# Redesigning a minibinder for the TnpV protein

This site on TnpV, a protein from Clostridia, mixes charged side chains with methionines, valines and other nonpolar groups on a largely helical surface. A binder has to cover the oily patches while leaving the neighbouring charges with either water or a suitable partner.

The target, which may be one domain of the protein: MKDEFISKVGIYGQMHYRYLRENKPSVLGVMRMKGTLRQYLEEVNADAEEMLARLESEMAKSEGVTEALKRQDQMAWVQRKNNIRSRAMEIVQAEVIYV

The starting minibinder, 81 residues long: ERRLSERERRRLVERLARLALAEFRRLRRRSGGDNPEFVERRLLRRMGIIEAEVGADRDAQFRSIFRKAKRALRRVFRRRR

Computed backbone of the complex, before any changes:
């Protein structure tokens, strides 16, 4: 594969690479020619991680998903955290990864 | 032959403006304080995608539009730092 470094980019950067390959191949070509593709994908991945962490933290606080809840009812805490992560991931995909 | 008409140039400027406004709205809605560095990075990244899509390197007017937009954006975020 021409872009062998892709396996070393984080998962969200890899998702964005696939998106570009399938939907915007000319953009991918330009970034290859300029030598900026790897750094670009690493930055996308870092921003996706940052946004996901921020969203999860903010949603957990606003929805009462706390360490106190974890000690009181660990199963409810896990279920709510999984739901939060799923909703946060949808937002990150829409705003960072699939654009 | 022209690469893009005045209407296409105007649409590009409007697209960049809408992108910037959308990002500033997201910044205002988020809790946890101001994170202008993240917004600036995301805006510049999205502008780079558009720049590649339109082939801006091949047209001086487009290069100027993107140069001016990036300069204005960095100036706005410099004030917030």
């Amino acid at each position: 594969m021409k872009d062998e470094f892709i396996s070393k980019v984080g998962i969200y950067g890899q998702m964005h690479y696939r998106y570009l390959r399938e939907n915007k191949p000319s953009v991918l070509g330009v970034m290859r020619m300029k030598g900026t593709l790897r750094q670009y994908l690493e930055e996308v991945n870092a921003d996706a991680e940052e946004m996901l962490a921020r969203l999860e933290s903010e949603m957990a606080k606003s929805e009462g998903v706390t360490e106190a809840l974890k000690r009181q009812d660990q199963m409810a805490w896990v279920q709510r955290k999984n739901n939060i992560r799923s909703r946060a991931m949808e937002i990150v995909q829409a705003e960072v990864i699939y654009v | 032959e022209r690469r893009l008409s005045e209407r296409e140039r105007r649409r590009l400027v409007e697209r960049l403006a809408r992108l910037a406004l959308a990002e500033f709205r997201r910044l205002r809605r988020r809790s946890g304080g101001d994170n202008p560095e993240f917004v600036e990075r995301r805006l510049l990244r999205r502008m780079g995608i558009i720049e590649a899509e339109v082939g801006a390197d091949r047209d001086a007017q487009f290069r100027s539009i993107f140069r001016k937009a990036k300069r204005a954006l960095r100036r706005v975020f410099r004030r917030r730092r």

Every structure and binding effect here is a prediction model's best guess, and none has been measured.

In the starting model, binder R26 and R30 on helix 1 form salt bridges with target E95, and N35 in the following loop hydrogen-bonds to target E50. Binder helix 2 supplies the rest of the interface, from F38 to E53. Each variant is built on the template, the best design so far, and substitutions always refer to the binder.

## Variant 1: R46→D + A52→P

Swap in R46→D + A52→P and the predicted result is a much weaker binder. In the template, R46 rests against target V99 and A52 against target V27 and V30. The variant has no reliable placement on the target. Aspartate may be repelled by the acidic surface, and proline may distort helix 2, but their effects cannot be separated.

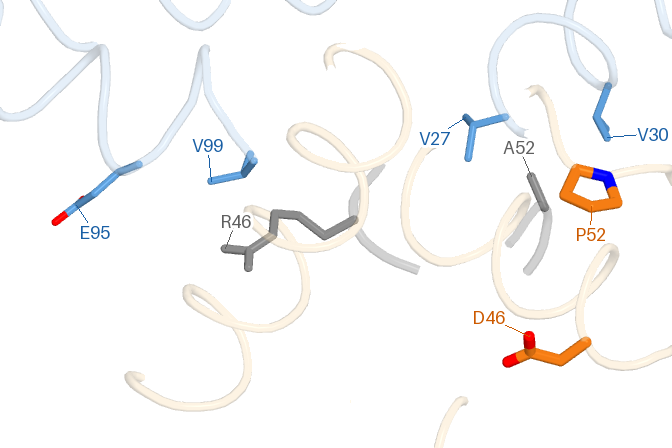
R46→D + A52→P laid onto the template's pose, with old side chains in gray, new ones in orange, and target V27, V30, E95 and V99 in blue. Each close-up shows one of several predicted models, with close polar atoms joined by dashes; a bond that most other predictions lack is treated as absent in the text.

## Variant 2: S31→F + A72→I

Carrying S31→F + A72→I, the modelled complex appears less stable than the template. On helix 1, S31 has no consistent partner, whereas F31 reaches target M51 and L55. Position 72 on helix 3 stays out of the interface. Binder I49 loses target V27, so the added nonpolar contact may come at a cost elsewhere.

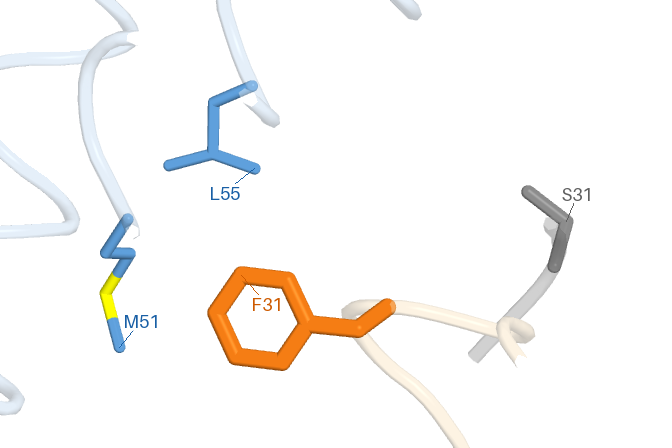
S31→F beside target M51 and L55, with the old binder laid onto the new pose.

## Variant 3: R42→V + R46→K

If R42→V + R46→K is tested, it is expected to come out ahead of the template. On helix 2, R42 only grazes target M51 and E95, while V42 settles against target V96. K46 trades the arginine's contact with target V99 for packing and a salt bridge with target E95.

Binder L27 and R30 gain packing on target E95 and I91 respectively, although R45 and I49 lose some packing and binder E23 comes near the like charge of E95. Matching valine with valine and lysine with glutamate plausibly outweighs those costs. Both substitutions enter the template.

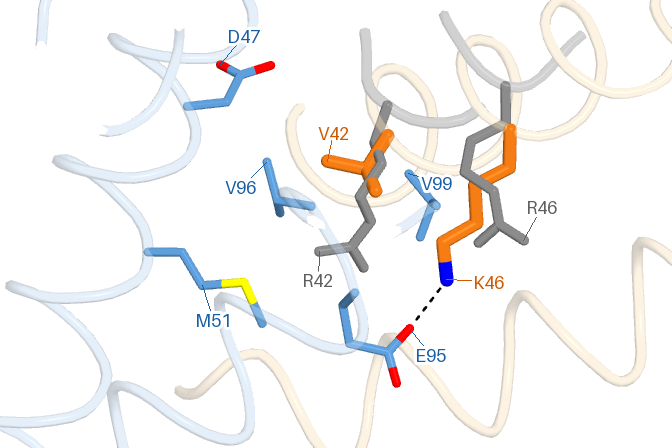
R42→V + R46→K with target D47, M51, E95, V96 and V99.

## Variant 4: R26→K + G33→A + R58→F

R26→K + G33→A + R58→F versus the template in predicted binding: a large advantage to the template. K26 keeps the salt bridge to target E95. In the loops, A33 loses glycine's faint contact with target R54 and E58, and position 58 has no steady partner either way. Binder R41 stops packing against target D47. These modest changes do not explain so large a drop.

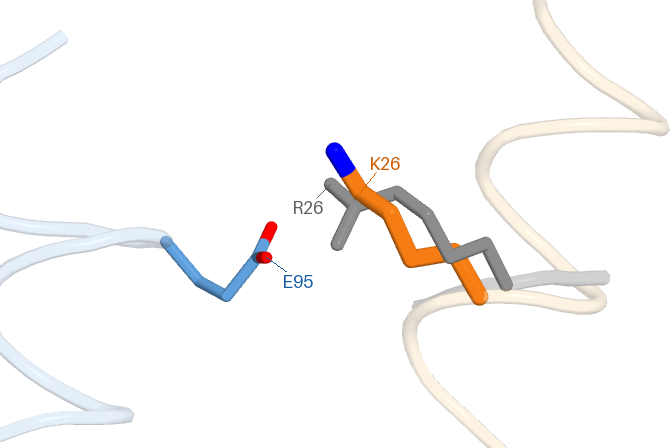
R26→K with target E95.

## Variant 5: K46→M

Swap in K46→M and the design ends up a far weaker binder in the prediction. Lysine lies against target E95 and pairs with its charge, whereas the methionine variant cannot be placed with confidence. Methionine has similar length and flexibility, so this single substitution points to the positive charge as the important feature.

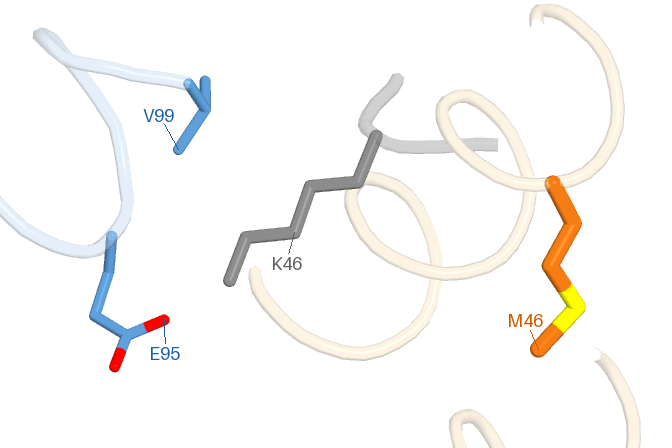
K46→M laid onto the template's pose, with target E95 and V99.

## Variant 6: R26→L + K46→Y + A52→I

With R26→L + K46→Y + A52→I, the computed complex appears much less stable than the template. L26 only brushes target E95, and Y46 hydrogen-bonds to its backbone while leaning on target V99. I52 adds target M31 to the contacts with V27 and V30, and packing shifts elsewhere along helix 2. The likeliest cost is that positions 26 and 46 both give up their salt bridges to target E95.

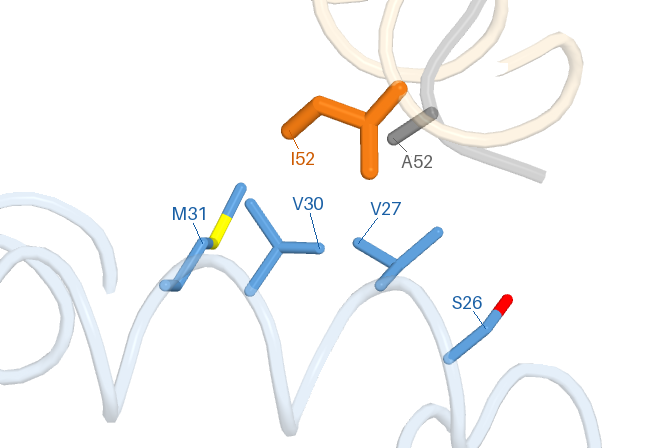
A52→I with target S26, V27, V30 and M31.

## Variant 7: S31→D

If S31→D is tested, the model expects it to finish behind the template. S31 now skims target M51, R54 and L55, while aspartate holds no lasting contact. Binder L27 and K46 stop packing on target E95, and R41 on target D47, though other contacts form. A carboxylate is costly to remove from water and probably suits this partly nonpolar patch poorly.

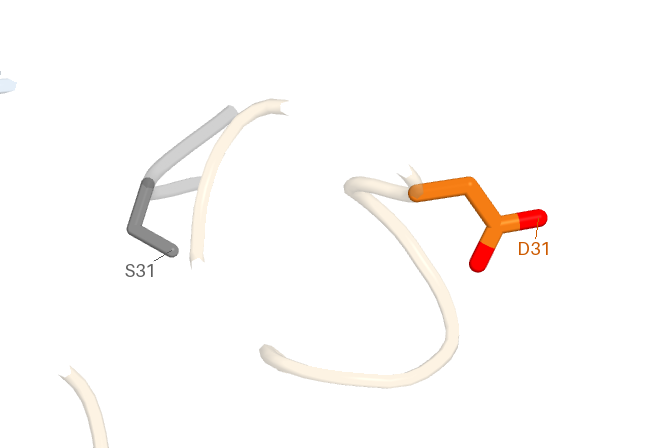
S31→D with the old binder laid onto the new pose and no target residue close enough to draw.

## Variant 8: R41→Y

R41→Y against the template: predicted binding strongly favors the template. From helix 2, R41 lies against target D47 and forms salt bridges with both D47 and E50. With tyrosine, the model finds no convincing bound arrangement. A neutral ring cannot balance these acids, which suggests that the arginine is an anchor.

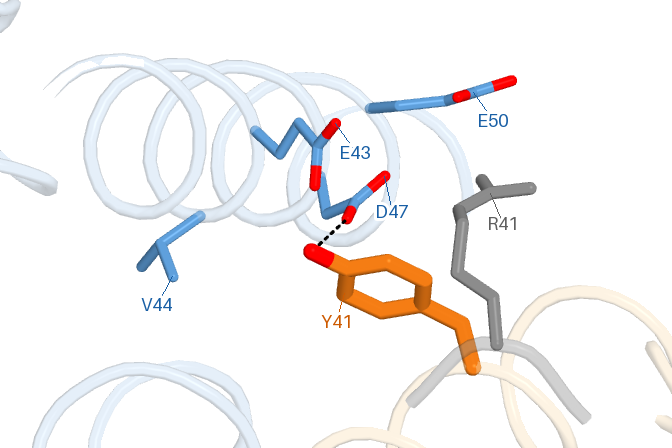
R41→Y with target E43, V44, D47 and E50.

## Variant 9: R9→E

Swap in R9→E and the predicted outcome is a stronger binder. Neither residue at this helix 1 position has a steady target partner, so contacts do not explain the gain. Glutamate might ease repulsion within the arginine-rich binder, but that is conjecture. E9 is carried forward.

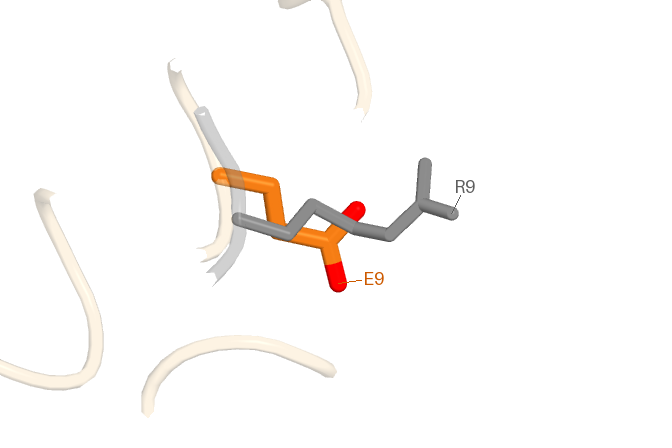
R9→E, with no target residue near enough to draw.

## Variant 10: R26→T + R30→M

Carrying R26→T + R30→M, the complex is modelled as far less stable than the template. Both arginines form salt bridges with target E95, and R30 also touches target I91. T26 scarcely reaches the glutamate, and M30 turns to target L55. Binder V42 loses target V96, although E53 gains a salt bridge to target K24. Removing both charge pairs from helix 1 is a plausible cause.

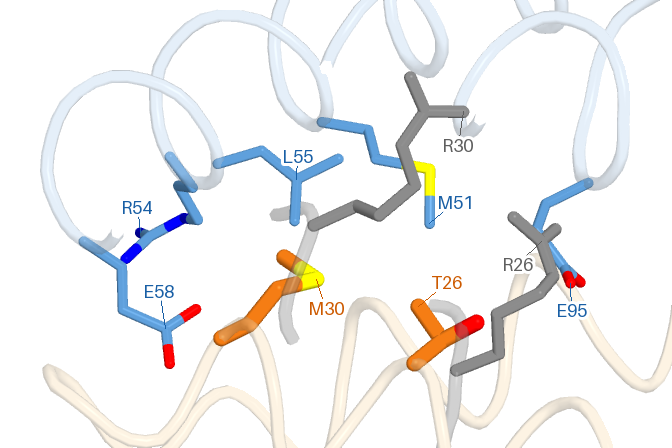
R26→T + R30→M with target M51, R54, L55, E58 and E95, the old binder laid onto the new pose.

## Variant 11: R29→S + R30→E + F38→L

If R29→S + R30→E + F38→L is tested, it is predicted to come out about level with the template. Position 29 stays off the target, and L38 covers target D47, E50 and M51 as phenylalanine does. E30 still touches target I91 but puts a negative charge beside target E95.

Binder S31 and I49 gain packing on target M51 and K24 respectively. Either the R30 salt bridge is dispensable or the other changes offset its loss. The template is unchanged.

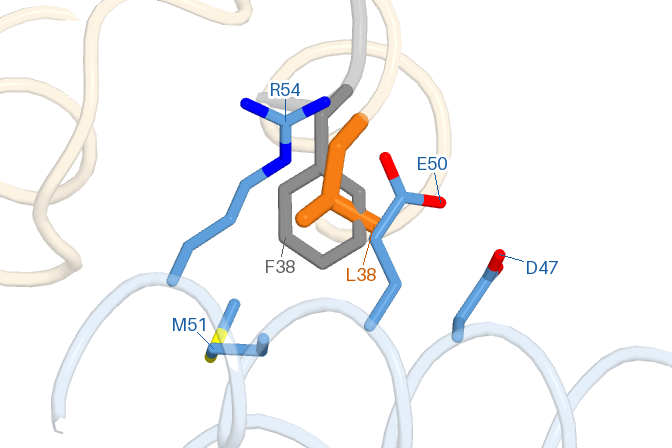
F38→L with target D47, E50, M51 and R54.

## Variant 12: F38→L + I49→L + A52→L

F38→L + I49→L + A52→L versus the template in computed binding: advantage to the variant. Along helix 2, L38 keeps target D47, E50 and M51, and L49 keeps target V99. L52 retains target V27 and reaches M31 in place of V30. Binder R30 gains packing on target E95, while E53 leaves target V27 and forms a salt bridge with target K24.

Leucine favors helices and may fit this face better, though no single substitution can take the credit. All three join the template.

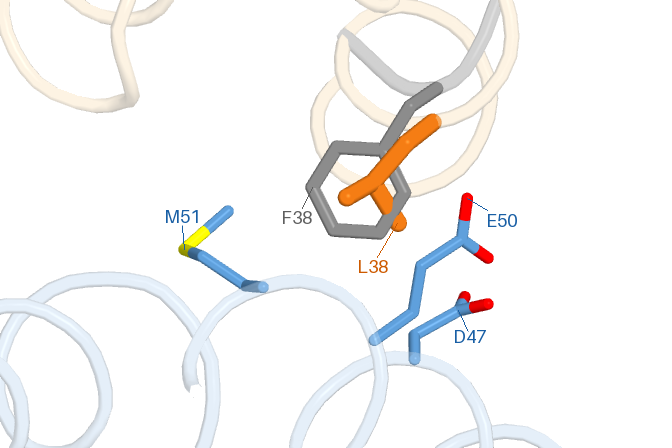
F38→L with target D47, E50 and M51.

## Variant 13: E23→D + N35→H + V42→L

Swap in E23→D + N35→H + V42→L and predicted binding weakens. The shorter D23 on helix 1 withdraws from the like charge of target E95, and L42 still meets target V96. H35 stays against target R54 but lacks asparagine's hydrogen bond to target E50. That loss, along with binder R30 no longer packing on target E95, may outweigh any relief from repulsion.

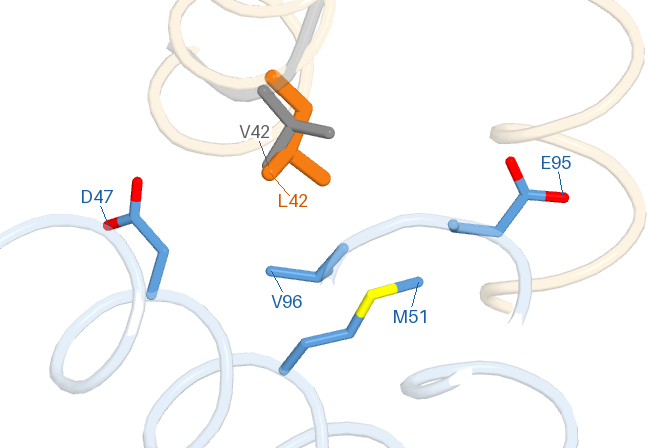
V42→L with target D47, M51, E95 and V96.

## Variant 14: S31→Y + G55→E

With S31→Y + G55→E, the predicted complex looks much less stable than the template. S31 packs only against target M51, while Y31 also covers target L55, I91 and E95 and hydrogen-bonds to the last. In the loop after helix 2, E55 makes a new salt bridge with target K34. However, binder R30 loses both its packing and its salt bridge with target E95, suggesting that the ring crowds an existing arrangement.

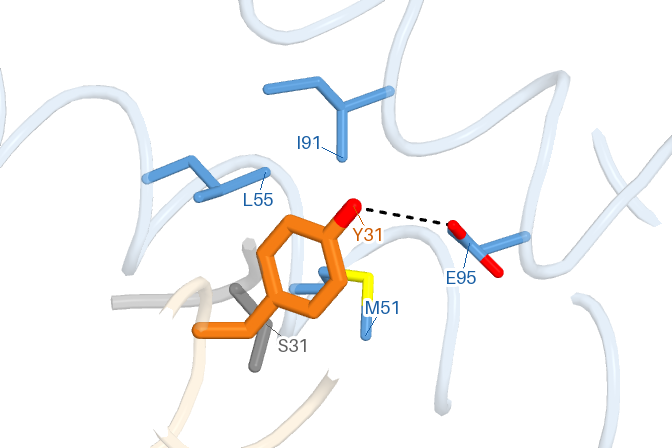
S31→Y with target M51, L55, I91 and E95.

## Variant 15: S31→Y + V42→I + G55→E

If S31→Y + V42→I + G55→E is tested, it is expected to fall far behind the template. I42 keeps target V96 and adds target M51, and E55 again pairs with target K34. Y31 covers the same patch as in variant 14, without the hydrogen bond, and binder R30 again parts from target E95. The extra packing at position 42 apparently offers no rescue.

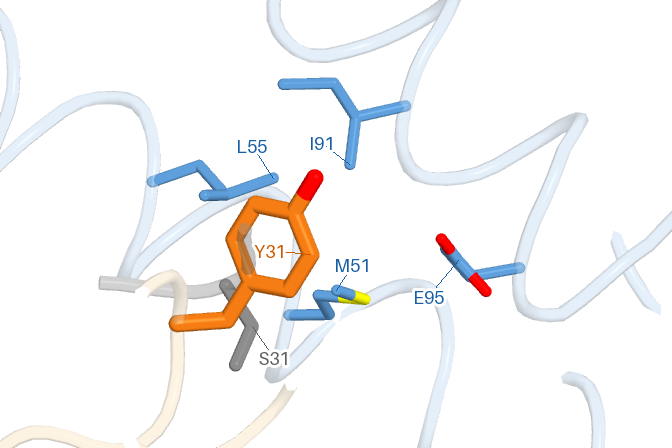
S31→Y in this variant, among target M51, L55, I91 and E95.

## Variant 16: V42→I + G55→E

V42→I + G55→E against the template: the predicted advantage goes to the template. I42 touches target V96 as valine does, and E55 gains the salt bridge to target K34. Binder E53 and A56 pick up target V27 and S26 respectively, so the contacts leave the decline unexplained. The drop is smaller than in variant 15, which differs only by S31→Y, implicating tyrosine in the additional loss.

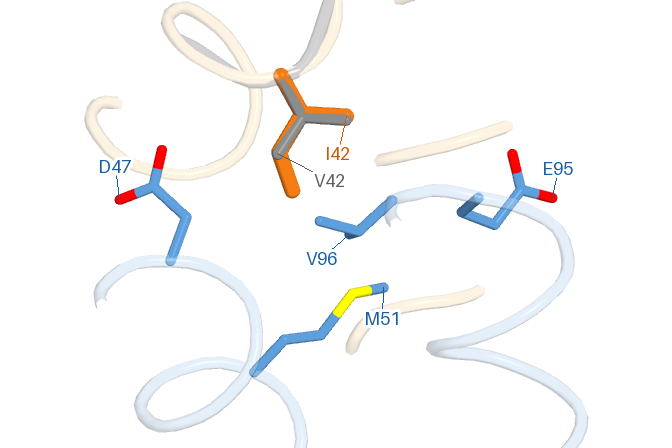
V42→I with target D47, M51, E95 and V96.

## Variant 17: E23→Q + N35→H

Swap in E23→Q + N35→H and the model gives a weaker binder. Q23 removes the negative charge near target E95. H35 remains against target R54 and hydrogen-bonds to it in place of target E50, and binder R30 loses its packing on target E95. The resemblance to variant 13 suggests that the asparagine's bond matters, but position 23 changes in both, so the cause remains open.

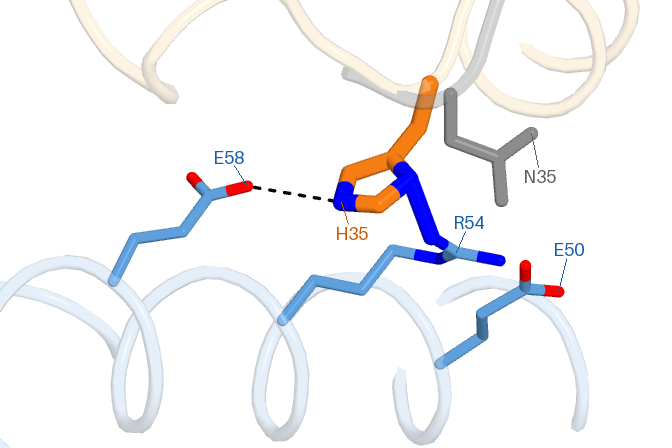
N35→H with target E50, R54 and E58.

## Variant 18: D34→L + A56→G

Carrying D34→L + A56→G, the computed complex appears less stable than the template. Both positions lie in loops. D34 just grazes target R54, while L34 spreads over target M51, R54 and L55. Position 56 has no steady partner in either form. Binder D57 gains target V30, and R30 loses packing on target E95. Altered loop shape or flexibility may cost more than the new contacts provide.

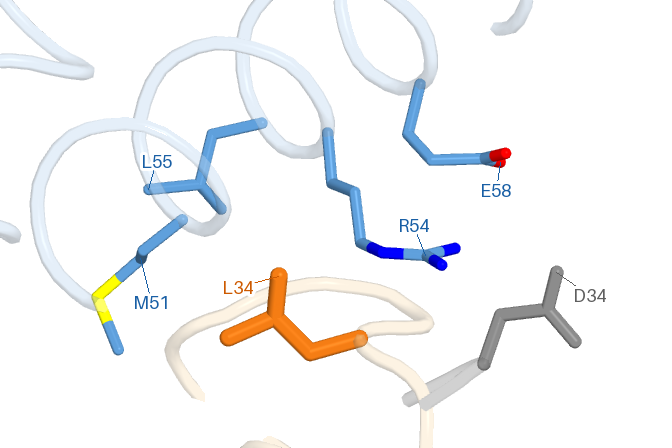
D34→L with target M51, R54, L55 and E58.

## The resulting design

The best design is variant 12, which carries R9→E + F38→L + R42→V + R46→K + I49→L + A52→L. It is predicted to bind far better than the starting design, and its interface is modelled with confidence.

Its sequence: ERRLSEREERRLVERLARLALAEFRRLRRRSGGDNPELVERVLLRKMGLIELEVGADRDAQFRSIFRKAKRALRRVFRRRR

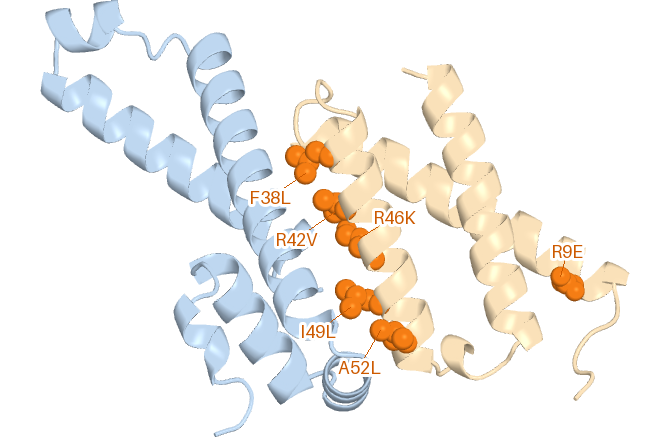
The whole final complex, with the target in pale blue, the binder in pale orange, and side chains that differ from the start as orange spheres.

## What this target wants from a binder

The predictions favor positive side chains facing the target's acids. The clearest cases are binder R41, paired with target D47 and E50, and binder K46, paired with target E95: a lone neutral substitution at either brings a large predicted loss. Binder R26 also pairs with E95, and every variant replacing it fares much worse, though always with other substitutions present. Binder R30 looks more negotiable, since one combination tolerates reversing its charge. Binder R45 and E53 add salt bridges to target D47 and K24 respectively, but are never varied.

Between these charges, the predictions favor aliphatic side chains along helix 2: L38 by target M51, V42 on target V96, L49 on target V99, and L52 on target V27 and M31. These gains come in groups, so individual shares are uncertain. The models also favor a small, neutral S31, an N35 that hydrogen-bonds to target E50, and E9 away from the interface.

They argue against tyrosine or aspartate at binder position 31 and, less directly, against phenylalanine there or proline within helix 2. Extra contacts alone are a poor guide, since variants with a new loop salt bridge or wider nonpolar coverage of target M51 and L55 still lose predicted binding. The favored binder keeps its charge pairs with target D47, E50 and E95 and fits moderately sized nonpolar side chains around them.